The starting design is an antibody Fv, with a heavy chain (HC) and a light chain (LC), modelled against Salmonella pathogenicity island 2 protein C. Every structure and outcome here is computed, and none is measured.

Target: MSEEGFMLAVLKGIPLIQDIRAEGNSRSWIMTIDGHPARGEIFSEAFSISLFLNDLESLPKPCLAYVTLLLAAHPDVHDYAIQLTADGGWLNGYYTTSSSSELIAIEIEKHLALTCILKNVIRNHHKLYSGGV

Starting design: VH: DVQLQESGPSLVKPSQTLSLTCSVTGDSSSIFFLSWIRKFPGNRLEYMGYVLYDGNAFYNPSLKSRISITRDTSKNQYYLDLNSVTTEDTATYYCANFFLYYWGQGTLVTVSA VL: DIVLTQSPATLSVTPGNSVSLSCRASQSVSSVLHWYQQKSHESPRLLIKFASSLHSGIPSRFSGSGSGTDFTLSINSVETEDFGMYFCQQLDDFPYTFGGGTKLEIK

Modelled complex:
């Protein structure tokens, strides 16, 4: 089975991941993870998952610093990185093909949980700047 | 390793302001945001709010205009002020990092006439 | 506010037996749920983060499971030092909230 076929089979077996479809070529795809917009990309012996944080145009400068510092302060931070694209801000994580599907699912749940924490901090700060308390 | 330690008065009269300090010592590189939590008699925990590295703070709506959380960047200290206290504010007060992984030992504050 | 409902309120167990503690959220918190132990006169101690990830230094007899709204903390072969209060806590939506706790006591 190709690396691409193996990774898709793993992802399709994870109940939180839905609406998987190709984006352009066979090595890029889009999906949702527990209703959150996500993207995937396949590499030689790994794949990446990117979870959407916020629209780039709506992300105030202080929010980027907050999420960056929160990532740096987290004791279990490994290969998570914030990526800014024309489509918005994303939390990137990398996964190896040598891991079992059960381990990958656990790591994706942590990736999602961290994304949710960061999104909540962004939302709280946005309320402050919009005249909320 | 990082250590968090709460300090302040153990007895406050109704209508006064409860003021506490959290001192951060040891490896403080993991403490950029700080949370305050309290535990009421009867074991109910309430998240009070957090302060960000730049001094902006977010408060539980249940505490609204009564609460202020601030920091002193030069001293690695964080402060909790709770105004207009009543006996219902009697609790053990904790500081913790944002993720709530590292907690202080807590300080009991009794509000009594 | 997200309400976390823990059950049972009190759980009596003989050391050596296994137990499961329940935490149910009023809405999905994904896996942004942590479990804490608190013994008398101590601060809360983190056991499980992100629903299932064992915190460093916590014995492997502790485990967590669940996602969304239903979560379980399991203790395999309870030891005498495990008695105390157990709380779940969500960090998904502000204000962050705790469950009402489960008291684990000797039978």
């Amino acid at each position: 089975m190709s690396e691409e076929g193996f990774m898709l089979a793993v992802l399709k077996g994870i109940p939180l991941i839905q609406d998987i479809r190709a984006e352009g070529n066979s090595r890029s795809w889009i999906m949702t993870i527990d209703g959150h917009p996500a993207r995937g990309e396949i590499f030689s012996e790994a794949f990446s998952i990117s979870l959407f944080l916020n629209d780039l145009e709506s992300l105030p400068k202080p929010c980027l610093a907050y999420v960056t510092l929160l990532l740096a302060a987290h004791p279990d931070v490994h290969d998570y990185a914030i990526q800014l694209t024309a489509d918005g801000g994303w939390l990137n994580g990398y996964y190896t093909t040598s891991s079992s599907s059960e381990l990958i699912a656990i790591e994706i749940e942590k990736h999602l949980a961290l994304t949710c924490i960061l999104k909540n901090v962004i939302r709280n700060h946005h309320k402050l700047y919009s005249g909320g308390v | 390793d990082v250590q968090l330690q709460e300090s302040g008065p153990s007895l406050v009269k109704p209508s006064q302001t409860l003021s506490l300090t959290c001192s951060v010592t040891g490896d403080s590189s993991s403490i950029f945001f700080l949370s305050w939590i309290r535990k009421f008699p009867g074991n109910r925990l309430e998240y009070m709010g957090y302060v960000l590295y730049d001094g902006n703070a977010f408060y539980n709506p249940s505490l609204k205009s009564r609460i202020s959380i601030t920091r002193d960047t030069s001293k690695n200290q964080y402060y909790l002020d709770l105004n207009s206290v009543t006996t219902e504010d009697t609790a053990t007060y904790y500081c913790a990092n944002f993720f709530l992984y590292y907690w202080g030992q807590g300080t009991l504050v009794t509000v009594s006439a | 506010d997200i309400v976390l409902t823990q059950s049972p309120a009190t759980l009596s167990v003989t050391p050596g037996n296994s137990v499961s503690l329940s935490c149910r959220a009023s809405q999905s918190v994904s896996s942004v749920l942590h479990w804490y132990q608190q013994k008398s006169h101590e601060s809360p101690r983190l056991l499980i983060k992100f629903a299932s990830s064992l915190h460093s230094g916590i014995p492997s007899r502790f485990s967590g499971s669940g996602s969304g709204t239903d979560f379980t903390l399991s203790i395999n072969s309870v030891e005498t030092e495990d008695f105390g209060m157990y709380f779940c806590q969500q960090l998904d939506d502000f204000p962050y909230t705790f469950g009402g706790g489960t008291k684990l006591e000797i039978k």

Numbering is sequential along each chain, and residues without an HC or LC label belong to the target. The Fv sits on a largely helical surface. HC aromatic side chains cover Tyr66, Leu69, Leu70 and Ile117, while HC Tyr50 hydrogen-bonds to Asn124. The LC lies along the helix running from Lys110 to Asn124, and LC Lys49 forms a salt bridge with Asp76. Each variant is made from the running best and compared with it.

## Variant 1

Q: Is HC p.Phe58Tyr bad news for predicted binding?

A: No, predicted binding rises, and this becomes the running best. The CDR-H2 ring still rests against Asn124 and His125 but leaves Leu128, as does HC Asn56. The backbone of LC Asp92 gains a hydrogen bond to Arg123. The added hydroxyl has no evident partner, so the contacts do not clearly explain the gain.

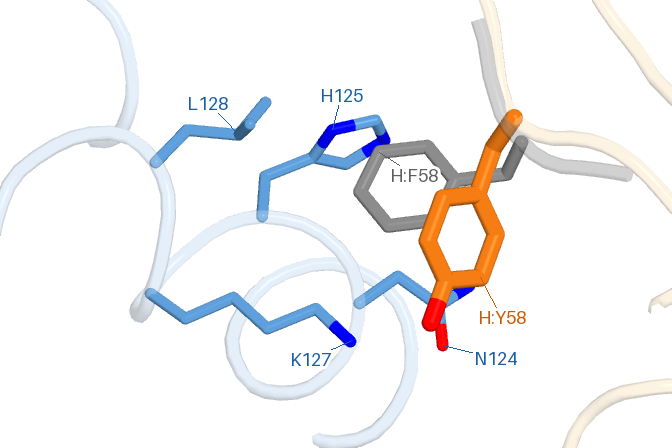
HC p.Phe58Tyr near Asn124, His125 and Leu128, with the old side chain gray, the new one orange and target residues blue. Only one of the repeated predictions is pictured each time, with dashes for its possible hydrogen bonds; the text goes by what most predictions agree on, which may be fewer bonds.

## Variant 2

Q: Should HC p.Phe33Tyr with HC p.Leu52Met and HC p.Tyr101Met be considered a gain-of-binding variant?

A: No, predicted binding falls sharply, and the variant is dropped. Previously, HC Phe33 lay against Tyr66 and Leu70, HC Leu52 against Tyr66 and His125, and HC Tyr101 against His74 and Pro75. The variant cannot be placed reliably, so its contacts are unknown and no single mutation can be blamed.

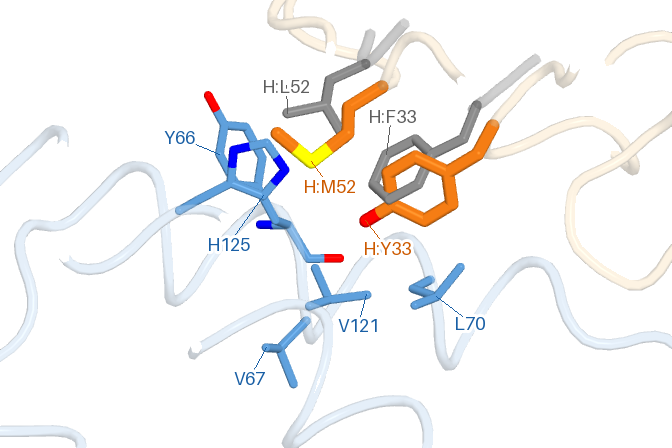
HC p.Phe33Tyr and HC p.Leu52Met laid onto the earlier pose, near Tyr66, Leu70 and His125.

## Variant 3

Q: Weaker or stronger: the binder with HC p.Tyr53Ser?

A: Much weaker in the prediction, so HC Tyr53 stays. Its CDR-H2 ring covers Ala65, Tyr66 and Leu69, whereas the serine variant finds no dependable placement. A small polar side chain probably cannot cover this hydrophobic patch.

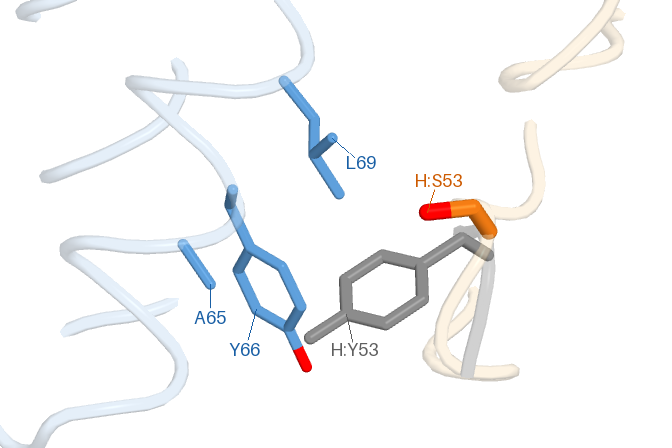
HC p.Tyr53Ser laid onto the earlier pose, beside Ala65, Tyr66 and Leu69.

## Variant 4

Q: What happens to binding when the binder carries HC p.Phe32Ile, HC p.Phe33Val and LC p.Ser52Lys?

A: Predicted binding deteriorates greatly, and none is kept. The pose shifts: HC residue 32 trades Leu69 and Ala73 for Val77, and HC residue 33 loses Tyr66 and Leu70. LC residue 52, which only grazed Glu109, has no lasting contact as lysine. HC Tyr50 also loses its bond to Asn124. The smaller CDR-H1 side chains may fill the surface poorly, although their effect is not isolated.

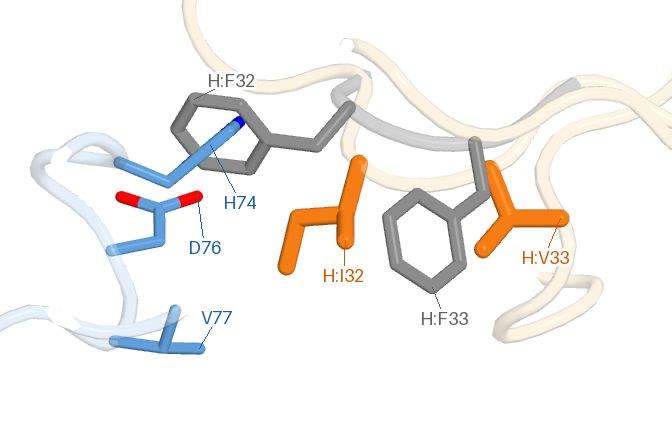
HC p.Phe32Ile and HC p.Phe33Val near His74, Asp76 and Val77, with the old binder laid onto the new pose.

## Variant 5

Q: Is LC p.Asp92Met best labelled a gain, a loss or neutral for binding?

A: A predicted gain, and the new running best. This CDR-L3 position keeps its backbone hydrogen bond to Arg123 and now also reaches Cys116. A nonpolar side chain plausibly suits cysteine better than a carboxylate does. Elsewhere, HC Tyr101 switches its hydrogen bond from His74 to Asp76, and HC Phe99 leaves Ile117.

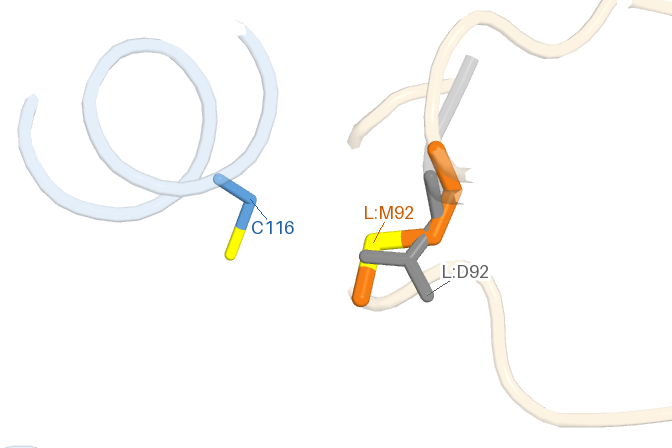
LC p.Asp92Met beside Cys116.

## Variant 6

Q: Does combining HC p.Leu52Met, LC p.Phe94Leu and LC p.Tyr96Thr cost any binding?

A: Yes, binding is predicted to fall, so the running best stands. HC Met52 preserves the contacts with Tyr66 and His125, but LC residue 94 moves from Asn124 to Asn120. LC Thr96 lacks the hydrogen bonds that tyrosine made to both asparagines, and HC Tyr50 loses Asn124 too. Disruption of this polar network is a likely cause, though the mutations are not separated.

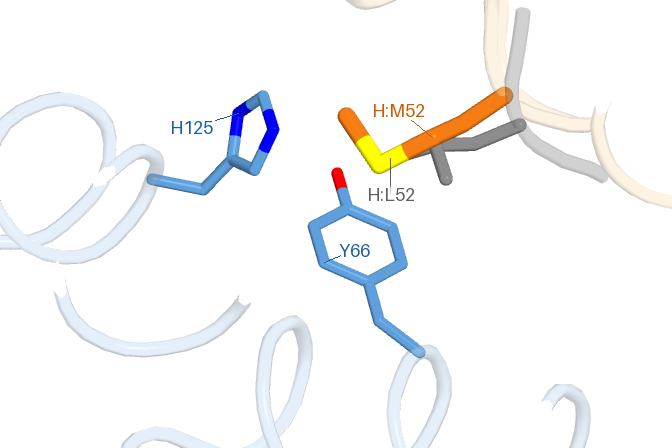
HC p.Leu52Met beside Tyr66 and His125.

## Variant 7

Q: Is the combination of LC p.Ser31Thr, LC p.Phe50Ser and LC p.Met92Tyr bad news for binding?

A: No, predicted binding rises, and all three enter the running best. In CDR-L1, serine only skimmed Glu109 and Ala113, whereas LC Thr31 hydrogen-bonds to the backbone of both. LC Ser50 keeps Lys110 but gives up the ring's contacts with His74 and Ala113. LC Tyr92 retains Cys116 and the backbone bond to Arg123.

LC Ser52 also gains a hydrogen bond to Glu109, and HC Phe99 reaches Leu114. Smaller polar groups may let the LC settle against this helix, but the credit belongs to the set.

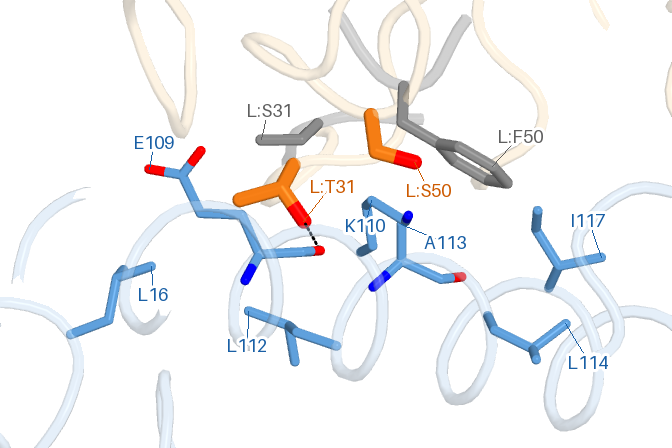
LC p.Phe50Ser and LC p.Ser31Thr near Glu109, Lys110 and Ala113.

## Variant 8

Q: Does HC p.Tyr50Phe with LC p.Ser52Ala and LC p.Tyr96Leu count as a gain-of-binding variant?

A: No, it shows a large predicted loss and is discarded. Each mutation removes a hydroxyl, and the Fv adopts a different pose. HC residue 50 exchanges hydrogen bonds with Asn124 and His125 for contact with Val121. LC Ala52 loses Glu109, and LC Leu96 merely brushes Asn120, with no bond to it or Asn124. Together, these hydroxyls probably help fix the orientation.

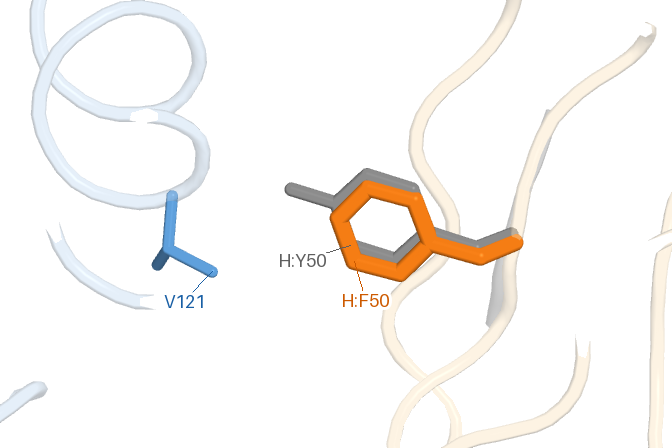
HC p.Tyr50Phe near Val121, with the old binder laid onto the new pose.

## Variant 9

Q: Is the binder with LC p.Ser30Arg weaker or stronger?

A: Weaker, as modelled, so LC Ser30 remains. Serine hydrogen-bonds to Asp34, while arginine forms a salt bridge with it, bonds to its backbone and touches His36 and Cys116. Across the interface, however, HC Tyr50 and HC Leu52 lose His125. HC Tyr58 gains a hydrogen bond there and contact with Leu128, but the rearrangement may cost more than the new contacts repay.

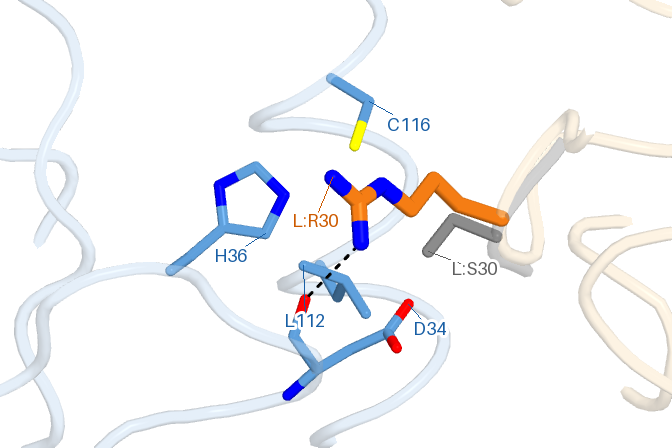
LC p.Ser30Arg near Asp34, His36 and Cys116.

## Variant 10

Q: What happens to binding of the target with LC p.Tyr92Ile?

A: It is predicted to stay about level, and the running best keeps tyrosine. Isoleucine preserves the Cys116 contact and the backbone bond to Arg123, though HC Tyr101 loses its bond to Asp76 and HC Tyr102 leaves Pro75. LC position 92 appears to need nonpolar surface more than a ring.

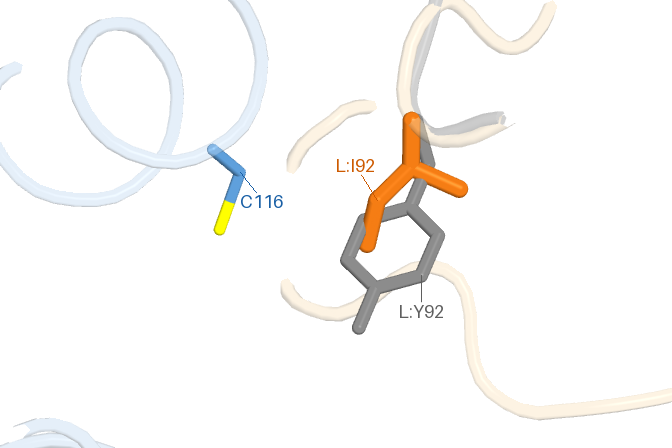
LC p.Tyr92Ile beside Cys116.

## Variant 11

Q: For binding, is LC p.Ala51Ser a gain, a loss or neutral?

A: Neutral in the prediction, and it is not carried forward. Either side chain at this CDR-L2 position makes only glancing contact with Glu109, so the added hydroxyl seems to have little to do.

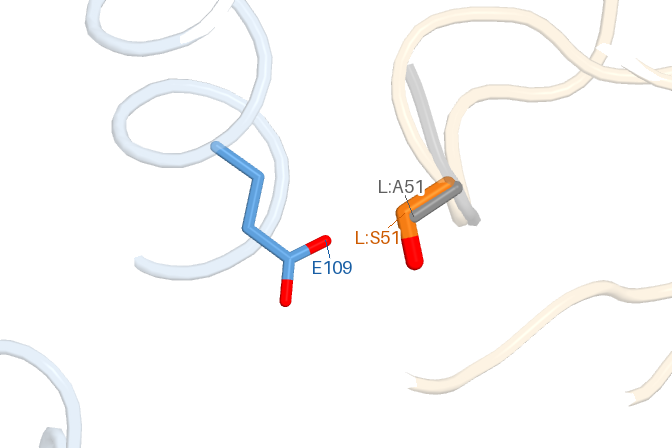
LC p.Ala51Ser near Glu109.

## Variant 12

Q: Do HC p.Phe33Leu, LC p.Val32Leu and LC p.Asp93Tyr together cost any binding?

A: Yes, a great deal in the prediction, and they are set aside. No trustworthy pose emerges. The mutations alter the ring on Tyr66 and Leu70, enlarge the valine fitted against Ala113, Cys116 and Ile117, and remove the aspartate that bonds to Asn120 and pairs with Arg123. Any of these could contribute.

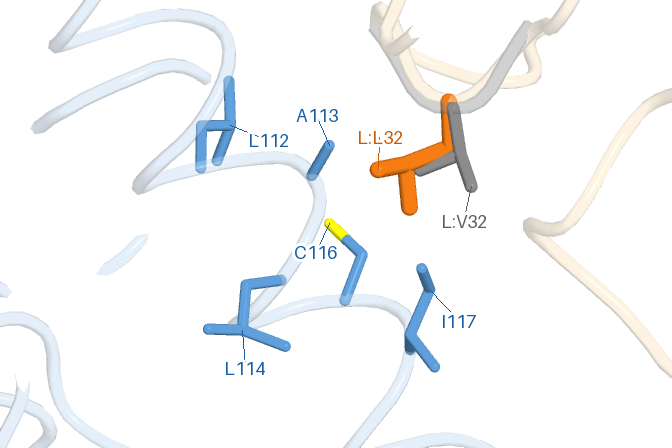
LC p.Val32Leu laid onto the earlier pose, near Ala113, Cys116 and Ile117.

## Variant 13

Q: Is HC p.Tyr50Met bad news for binding?

A: Yes, predicted binding suffers badly, so HC Tyr50 stays. Tyrosine hydrogen-bonds to Asn124 and His125 and rests against the histidine, whereas methionine only grazes Leu128. HC Leu52 and HC Tyr58 also lose His125. This single mutation suggests that the hydroxyl-bearing ring organizes its corner of the interface.

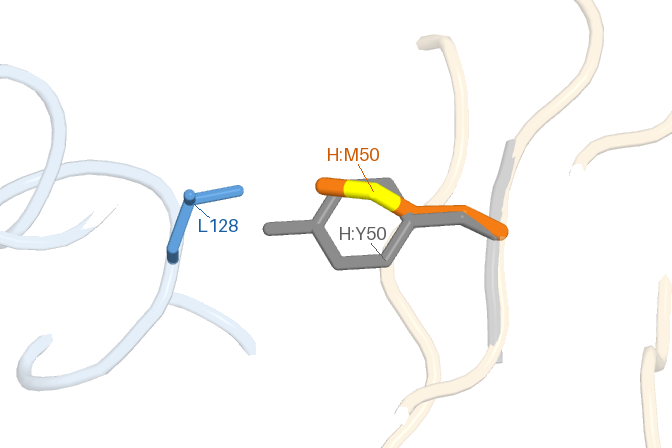
HC p.Tyr50Met near Leu128, with the old binder laid onto the new pose.

## Variant 14

Q: Should HC p.Leu52Ser be considered a gain-of-binding variant?

A: No, predicted binding drops steeply, and the running best is unchanged. Leucine spans Tyr66 and His125, but serine reaches only Tyr66. HC Tyr50 loses its bond to Asn124 and its packing against His125, and HC Phe32 leaves Ala73. Nonpolar bulk here probably supports the neighboring contacts.

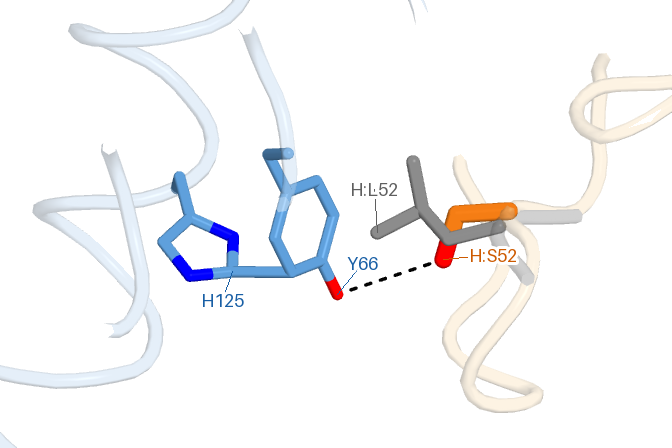
HC p.Leu52Ser beside Tyr66 and His125.

## The overall best

Variant 7 is the best design, with a confidently modelled interface and far better predicted binding than the start. It carries HC p.Phe58Tyr, LC p.Ser31Thr, LC p.Phe50Ser and LC p.Asp92Tyr.

Final design: VH: DVQLQESGPSLVKPSQTLSLTCSVTGDSSSIFFLSWIRKFPGNRLEYMGYVLYDGNAYYNPSLKSRISITRDTSKNQYYLDLNSVTTEDTATYYCANFFLYYWGQGTLVTVSA VL: DIVLTQSPATLSVTPGNSVSLSCRASQSVSTVLHWYQQKSHESPRLLIKSASSLHSGIPSRFSGSGSGTDFTLSINSVETEDFGMYFCQQLYDFPYTFGGGTKLEIK

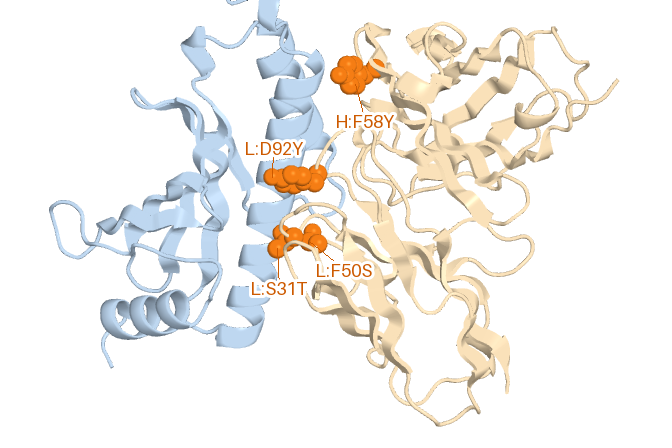
The whole final complex, with the target pale blue, the binder pale orange and side chains that differ from the start as orange spheres.

## What the target wants

The predictions favor large nonpolar side chains over the patch around Tyr66, Leu69 and Leu70. Single mutations support HC Tyr53 and HC Leu52. HC Phe32 and HC Phe33 change only in combinations, all unfavorable, while HC Phe98 and HC Phe99 contribute contacts but are untested.

Around Asn120, Asn124 and His125, the predictions favor tyrosines: HC Tyr50 for hydrogen bonding, HC Tyr58 for packing and, on less direct evidence, LC Tyr96. Cys116 suits an uncharged, hydrophobic side chain at LC position 92. Near Glu109 and Lys110, LC Thr31 and LC Ser50 are favored as part of a set.

The models argue against shrinking HC residues 52 and 53 to serine, replacing HC Tyr50, or placing arginine at LC position 30, where an added salt bridge comes with disturbed contacts at His125.